A binder for this DUF3263 domain-containing protein from Actinomycetes faces a mixed surface. Small hydrophobic patches on its helices lie among acidic and basic side chains, so covering the one means finding a place for the charges of the other.

The target sequence is MALSQLDLAVLAVERRTFRRRGEKEQAVRDELDLSATRYYQRLNALLDDPEALAADPVLVGRLRRLRDERTAGRDLDVGPAPRGQRDDRQDPPG

The starting antibody Fv is VH: QVQLQQSGPELVKPGASVKISCKASGYTFTGFAMNWVKQRPGQGLEWIGRILLKYDLKNYSEKFKGKATLTADKSSSTAYMHLSSLTSVDSAVYFCARRPNRGGSGSPLYYWGQGTSVTVSS VL: DILLTQSPAILSVSPGERVSLSCRASQSVDKSLHWYQQRTNGSPRPLIKYTNQLASGIPSRFSGSGSGTDFTLNINSVESEDIADYFCQQGDDDVKTFGAGTKLELK

Structure prediction before any mutation:
């Protein structure tokens, strides 16, 4: 099955380096119009898609390995990163 | 502050095309997707599609494929929607809209343009 | 596409009454259902996000509930400024879908 435009955007986000905690999730919300929950659900499904592997074998291979390490062991007790990074952007009423 | 300023009303004949603009200010234009929404008089809202400006990717509602084309000029921070082969069902108010700065990315469309009325009359 | 069905289409009420507006989804949207208000000649504005979270600046007389396929917007005591159209929207899919709306009017 061919990758959707949103699938390609997800892969593009995964190629980027994010420096600050929460920055990736903010970019996902802003740039892709997705919640973090939906993004990671989609990413997880995408990592099992042969078309994603074909599109970027190095990236997808690396991400599969990281997922496997997380489910297999020690890194599982890193709960959700604190979302408490400062967000000084505002949405005024009206 | 975030503002979305749309082009003025259009009165056009059937079969014509129209291009609606949405000029964004008060934020980094490519940092957010831009959504487009149709509202016919006395009717509900219909999502037309969105352009992911950072990636130049477009996603359309199936109903609007072939009808609407989304583009942008990043240097002027302006999004465009081209509507082709207009008929009476295309008479509507069209909005551009963007998600809020805060909250989850499935949040409601928070910043809205003022709307552009398109009237298709013979 | 997920279809959202709103009822009633028109609701006439007196000031001070409690009202409930319904939105039903053709498939589960979990809690990803938002509500908008649109006054005459205005743009839509968010009221409730993610089923039950008040948007910024929205009075506490508004509340939302539901999950899955059945959702409700409540206005505890209607005020004249609440006369508007109300729309639900599912938010987390690639394709966004709106309901046809409920028109709230005063008797």

Numbering runs sequentially along each chain. All structures here are modeled, and every effect on binding is a prediction drawn from them, not a measurement.

At the start, the heavy-chain CDR-H2 loop covers target A9, A12, V13 and L32, while CDR-H3 reaches target R29 and the C-terminal tail. The light-chain CDR-L3 loop forms salt bridges with target D33, R38 and R42. This design serves as the current lead until a variant surpasses it.

## Round 1: Positions 54 and 103

Modeling suggests that, with heavy-chain K54F and G103E, the binder loses much of its affinity. K54 lies against target E31, near R16, and the G103 backbone hydrogen-bonds to target R29. Phenylalanine removes a like-charge pairing but also the positive charge beside E31, while glutamate may restrict the loop. No reliable pose emerges to test either explanation.

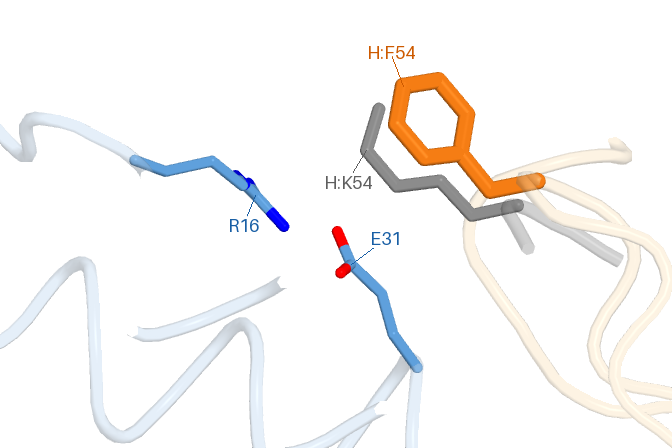
Heavy-chain K54F overlaid on the earlier pose near target R16 and E31, with the old side chain gray, the new one orange and target residues blue. In every panel, a dashed line is a polar contact in that particular model; a bond that most other predictions lack is treated as absent in the text.

## Round 2: Proline, serine and arginine

The heavy-chain L57P, N101S and Y111R variant is predicted to bind less strongly. In the lead, L57 rests on target Q5 and A9, N101 hydrogen-bonds along target R89 to D91, and Y111 bonds to D91. Any of these could be disturbed, but the variant's placement is too uncertain to tell.

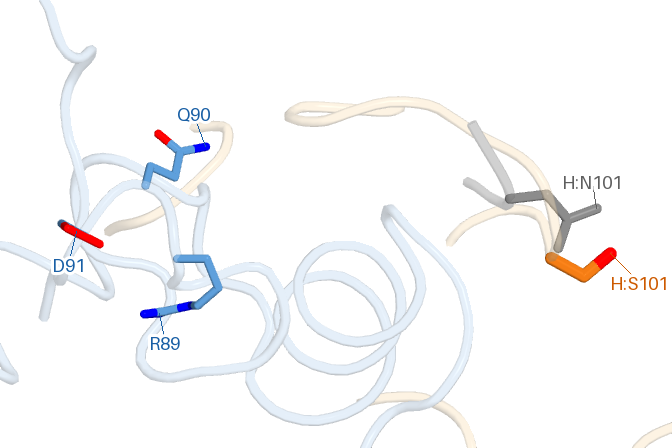
Heavy-chain N101S with target R89, Q90 and D91.

## Round 3: Two larger side chains

Under heavy-chain G106Q and light-chain S56W, predicted affinity holds about steady. Q106 only grazes the target, whereas W56 packs on target P92 and P93, as aromatic rings often do with proline. The pose shifts, however, and heavy-chain F32 and A33 release target D30, perhaps offsetting the gain. Neither swap is kept.

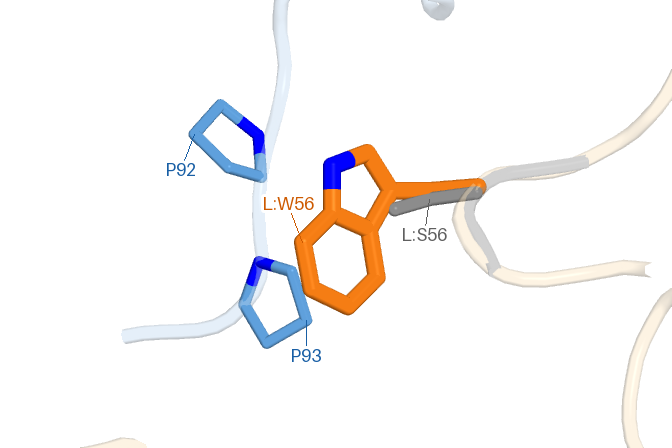
Light-chain S56W by target P92 and P93, with the old binder overlaid on the new pose.

## Round 4: CDR-H1 and CDR-H2

The computed effect of heavy-chain F32L, R50E, Y55T and L57W on binding is strongly detrimental. No dependable pose remains. R50E puts an acid where arginine paired with target D33, and Y55T removes a ring that covered the hydrophobic patch and hydrogen-bonded to target R16 and E31. Both are plausible causes, though neither is isolated.

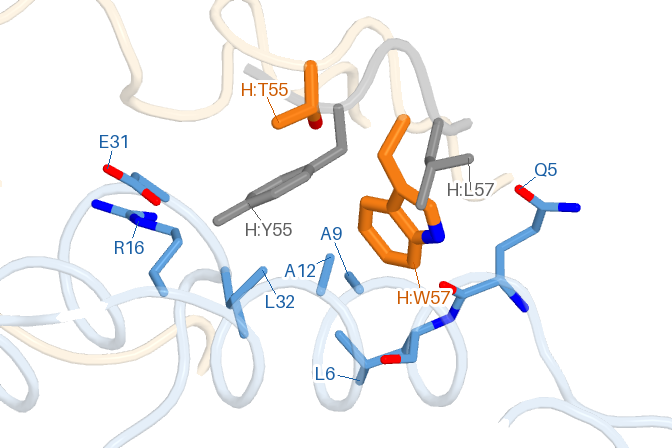
Heavy-chain Y55T and L57W overlaid on the earlier pose near target Q5, A9, A12, R16 and L32.

## Round 5: Across the heavy-chain loops

If heavy-chain F32W, A33N, Y55E and S105T are made, the binder is expected to bind about equally well. It adopts a different pose, in which heavy-chain positions 32 and 33 leave target D30 and E55 contacts only target E31. T105 hydrogen-bonds to target R29 and D33 and packs on L34, which may compensate. The lead is unchanged.

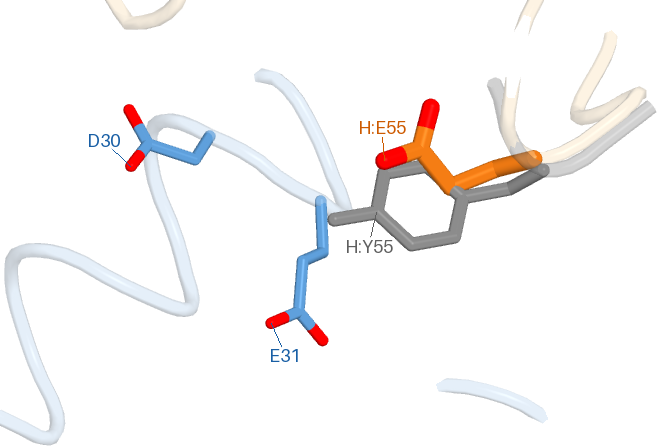
Heavy-chain Y55E near target D30 and E31, with the old binder overlaid on the new pose.

## Round 6: Histidine, valine and tyrosine

For this binder, heavy-chain G31H, L57V and R102Y are predicted to help binding, and the variant becomes the current lead. Y102 packs along target R89 to D91, removing a positive charge from beside R89. V57 keeps target Q5 and trades A9 for L6, while H31 remains peripheral. These changes appear to outweigh the loss of heavy-chain F32 and A33 contacts with target D30.

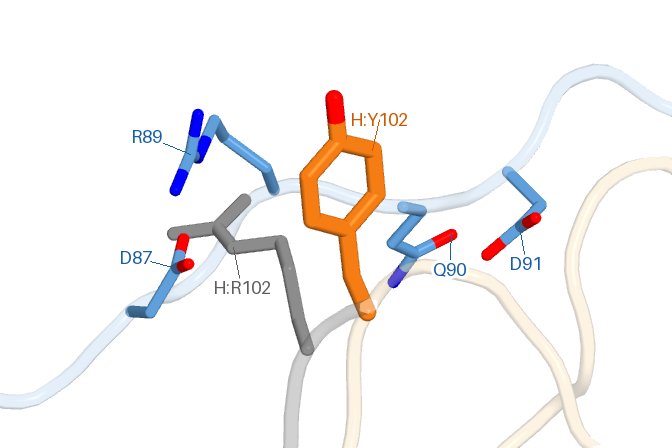
Heavy-chain R102Y with target D87, R89, Q90 and D91.

## Round 7: An acid added, an acid removed

Modeling suggests that heavy-chain G104D with light-chain D92F lowers affinity. D104 packs on target R29, but F92 exchanges a salt bridge to target R38 for a backbone hydrogen bond, and heavy-chain S105 loses target L34 and S35. In this background, the new contacts apparently fall short of replacing the old.

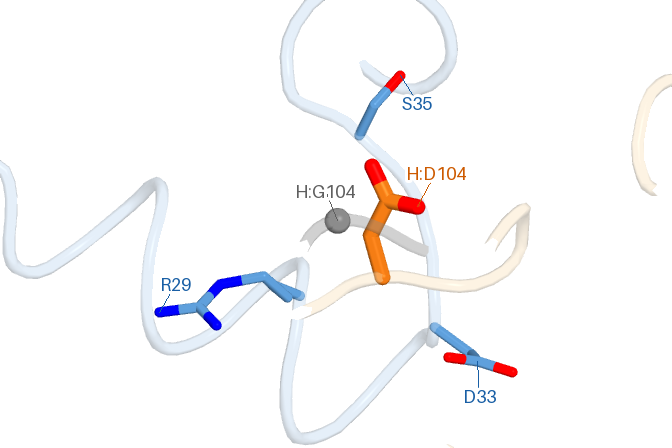
Heavy-chain G104D with target R29, D33 and S35.

## Round 8: CDR-H3 and CDR-L3

The variant combining heavy-chain N101I and Y110Q with light-chain D92Y and D93S is expected to bind less strongly. I101 and Q110 give up the hydrogen bonds their predecessors made to the target's tail. Both light-chain salt bridges to target R38 also disappear, so the cost may be spread over two regions.

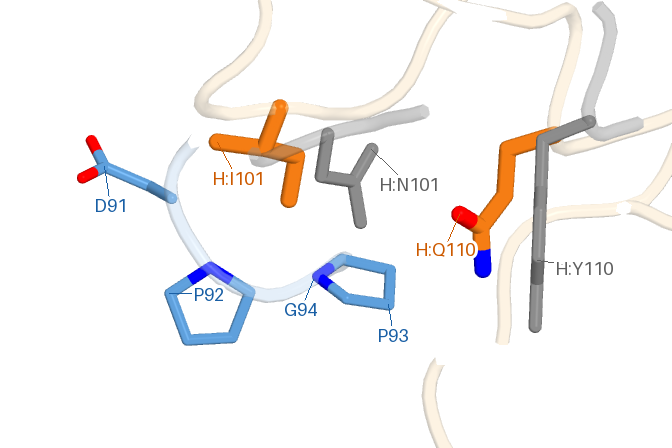
Heavy-chain N101I and Y110Q with target D91, P92, P93 and G94.

## Round 9: Three changes to polar groups

Under heavy-chain R50N and Y55D with light-chain D92E, predicted affinity falls steeply. The complex cannot be placed reliably. E92 preserves its charge, but N50 cannot form a salt bridge with target D33, and D55 brings an acid to the hydrophobic patch. Since an acid at 55 was tolerated in round 5, albeit in another pose, suspicion leans toward position 50.

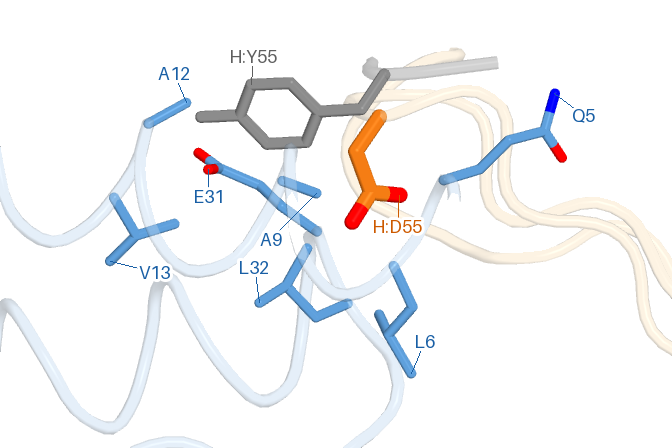
Heavy-chain Y55D overlaid on the earlier pose near target A9, A12, V13 and L32.

## Round 10: Serine and phenylalanine

The modeled effect of heavy-chain G106S and light-chain D92F on binding is detrimental. Position 106 has no stable target contact before or after. F92 again forfeits the salt bridge to target R38, and heavy-chain N101 lets go of target D91; either loss could contribute.

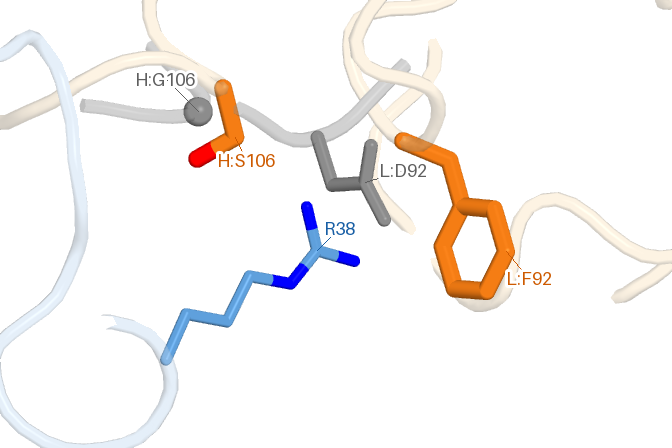
Light-chain D92F and heavy-chain G106S, with target R38.

## Round 11: Two serines

If heavy-chain S105N and light-chain S56I are made, the binder is expected to bind worse. N105 still packs on target D33 and L34, but its hydrogen bond moves from the S35 backbone to that of D33. I56, lacking a hydroxyl, replaces a hydrogen bond to target D91 with packing on Q90 and P93. The small serines may simply fit this pose better.

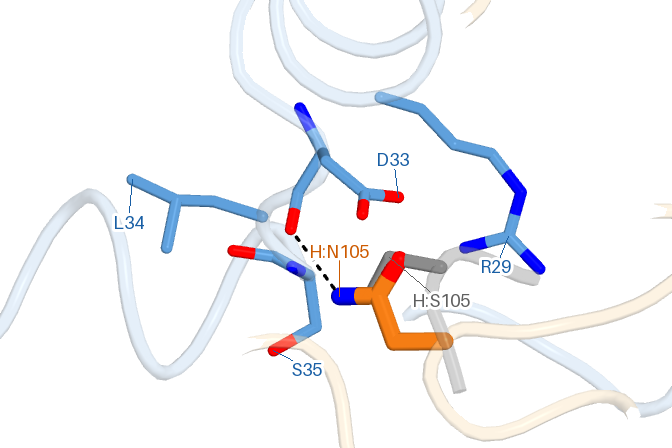
Heavy-chain S105N with target R29, D33, L34 and S35.

## Round 12: A reversion and three swaps

For this binder, heavy-chain H31G and G104D with light-chain D92F and K96R are predicted to help binding, and all four enter the current lead. R96 forms a salt bridge with target D33, which K96 no longer reached, and heavy-chain F32 and A33 regain target D30. The variant differs from that of round 7 only by H31G and K96R, so one or both of these reverse that outcome.

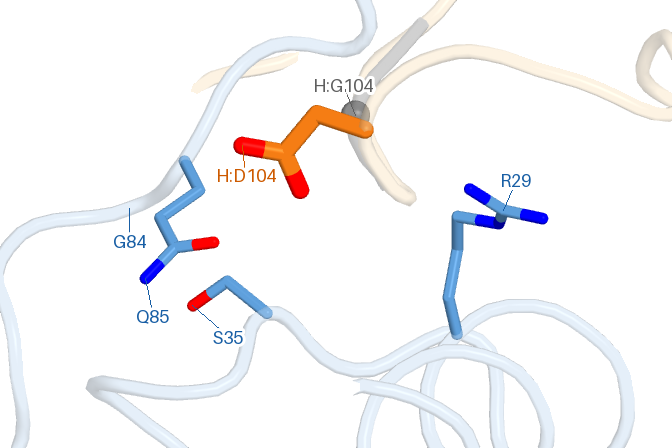
Heavy-chain G104D with target R29, S35, G84 and Q85.

## Round 13: Leucine and threonine

Modeling suggests that heavy-chain R50L and V57T sharply reduce affinity. No trustworthy pose is found. Leucine cannot supply the charge that R50 offered target D33, and threonine adds a hydroxyl where valine packed on target Q5 and L6. The recurrence of large losses when R50 is replaced points to its salt bridge.

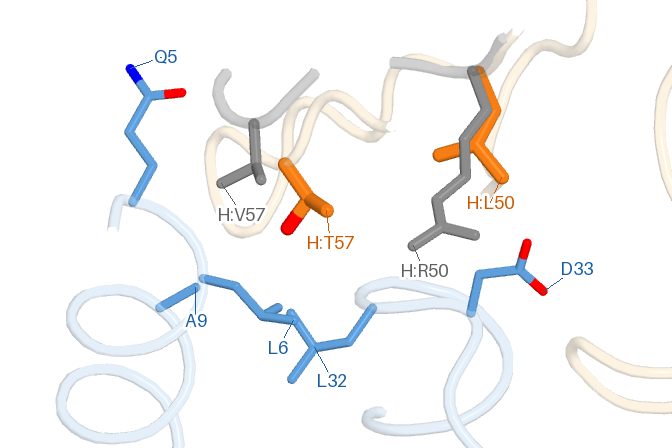
Heavy-chain V57T and R50L overlaid on the earlier pose near target Q5, L6, L32 and D33.

## Round 14: Two alanines

The heavy-chain L52A and Y102A variant is predicted to bind far less strongly. A52 still meets target L32, though with a smaller side chain. A102 merely brushes the tail, where tyrosine packed on target D87, R89 and P92. Reduced buried surface is a likely explanation.

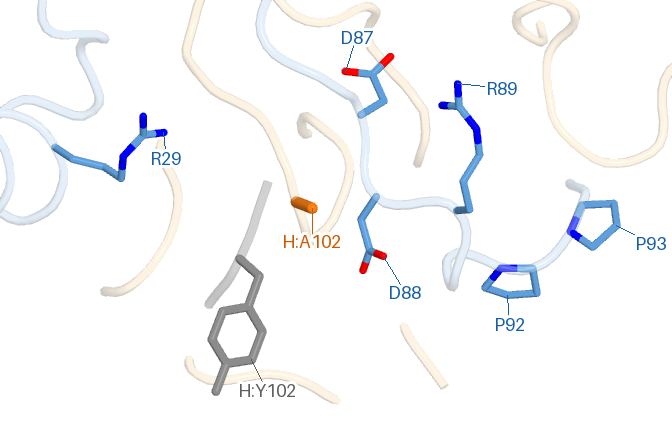
Heavy-chain Y102A with target R29, D87, R89 and P92.

## Round 15: Positions 53 and 106

Under heavy-chain L53I and G106S, predicted affinity goes up, and both are carried forward. Neither position contacts the target consistently, before or after. Elsewhere, light-chain K49 gains a hydrogen bond to target R89, while light-chain R96 loses its salt bridge to target D33. The contacts do not explain the improvement.

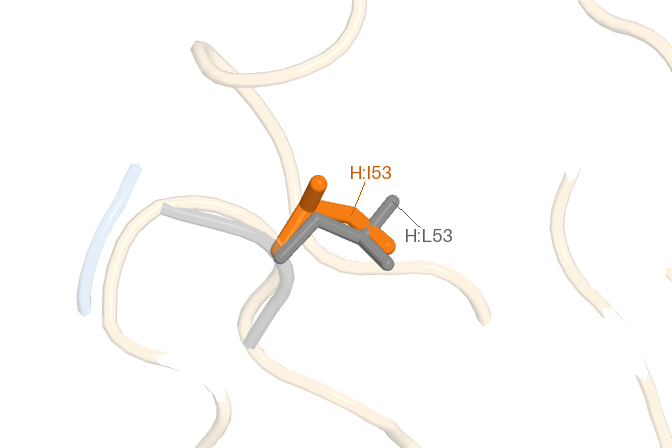
Heavy-chain L53I, with no target residue close enough to be drawn.

## Round 16: Near the target's tail

The computed effect of heavy-chain Y110D and Y111N with light-chain K49Y and L54R is severely detrimental. The binder has no reliable placement. In the lead, Y110 packs on target D91 and K49 forms a salt bridge with it, while Y111 and L54 make little or no contact. Adding an acid beside D91 while removing its partner could well repel the tail.

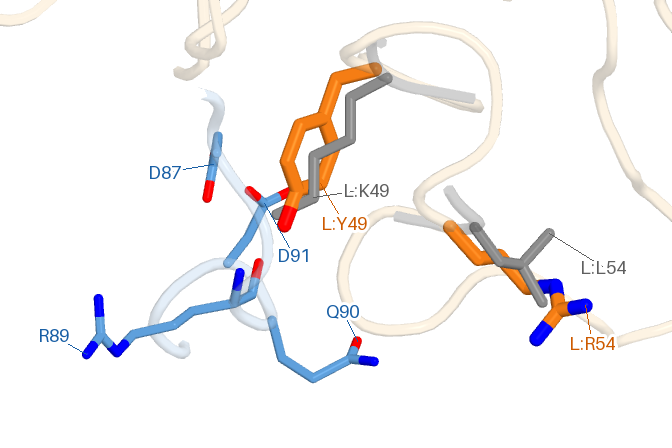
Light-chain K49Y and L54R overlaid on the earlier pose near target D87, R89, Q90 and D91.

## Round 17: Two acidic side chains

If heavy-chain P108D and light-chain D93E are made, the binder is expected to bind better, and this variant becomes the current lead. D108 makes no lasting contact and E93 only skims target R38. The pose shifts, however, and heavy-chain Y102 leaves target P92 to lie on the helix at E25, Q26 and R29. The benefit may therefore be indirect.

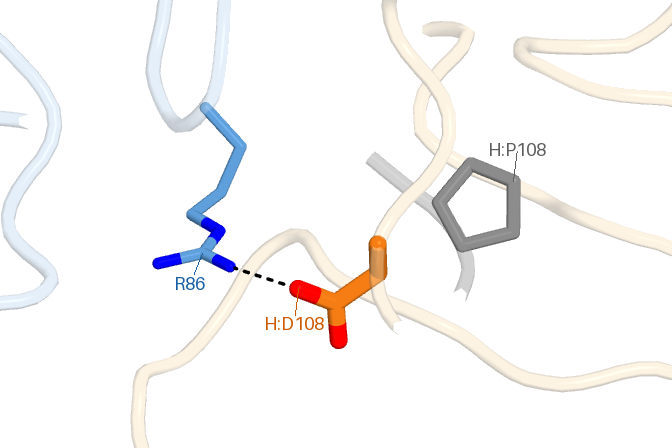
Heavy-chain P108D with target R86.

## Round 18: Around the interface center

For this binder, heavy-chain L52N, R99K and Y102L with light-chain G91S are predicted to hinder binding greatly. The pose becomes uncertain. N52 puts a polar group against target L32, L102 removes the ring from the helix, and K99 alters a side chain that packed on target R29 and paired with D88. Their separate effects cannot be resolved.

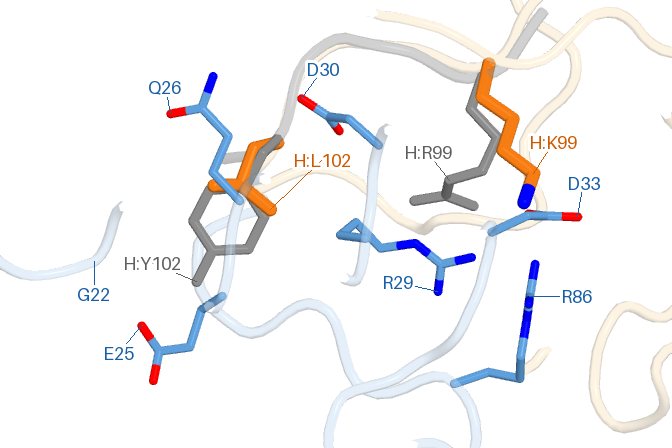
Heavy-chain Y102L and R99K overlaid on the earlier pose near target E25, Q26, R29 and D30.

## What the target asks of a binder

The best design comes from round 17 and is predicted to bind far better than the start, with a confidently modeled interface. It carries heavy-chain L53I, L57V, R102Y, G104D, G106S and P108D, and light-chain D92F, D93E and K96R.

Its sequence is VH: QVQLQQSGPELVKPGASVKISCKASGYTFTGFAMNWVKQRPGQGLEWIGRILIKYDVKNYSEKFKGKATLTADKSSSTAYMHLSSLTSVDSAVYFCARRPNYGDSSSDLYYWGQGTSVTVSS VL: DILLTQSPAILSVSPGERVSLSCRASQSVDKSLHWYQQRTNGSPRPLIKYTNQLASGIPSRFSGSGSGTDFTLNINSVESEDIADYFCQQGFEDVRTFGAGTKLELK

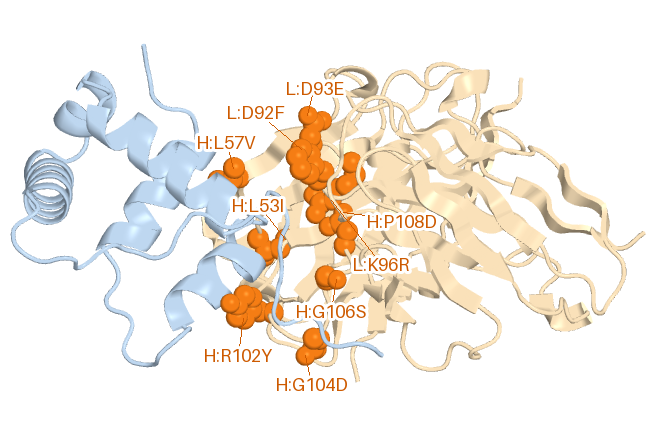
The final complex, with the target pale blue, the binder pale orange and side chains that differ from the start as orange spheres.

The predictions favor positive charge at target D33, supplied by heavy-chain R50 and light-chain R96. They favor nonpolar cover for target L6, A9, A12 and L32, provided by heavy-chain L52, Y55 and V57, with Y55 also hydrogen-bonding to target R16 and E31. Heavy-chain F32 and the A33 backbone hold target D30. An aromatic ring at heavy-chain 102 suits the surface formed by target E25, Q26 and R29, while heavy-chain R99 pairs with target D88. Target R38 can be met by a backbone hydrogen bond from light-chain 92 in a suitable background.

The changes to avoid are removing the charge of heavy-chain R50, shrinking heavy-chain L52 and Y102, and stripping away the groups that meet target D91 while the tail is engaged. Each accompanies predicted losses, but always alongside other swaps, so these remain inferences about individual positions.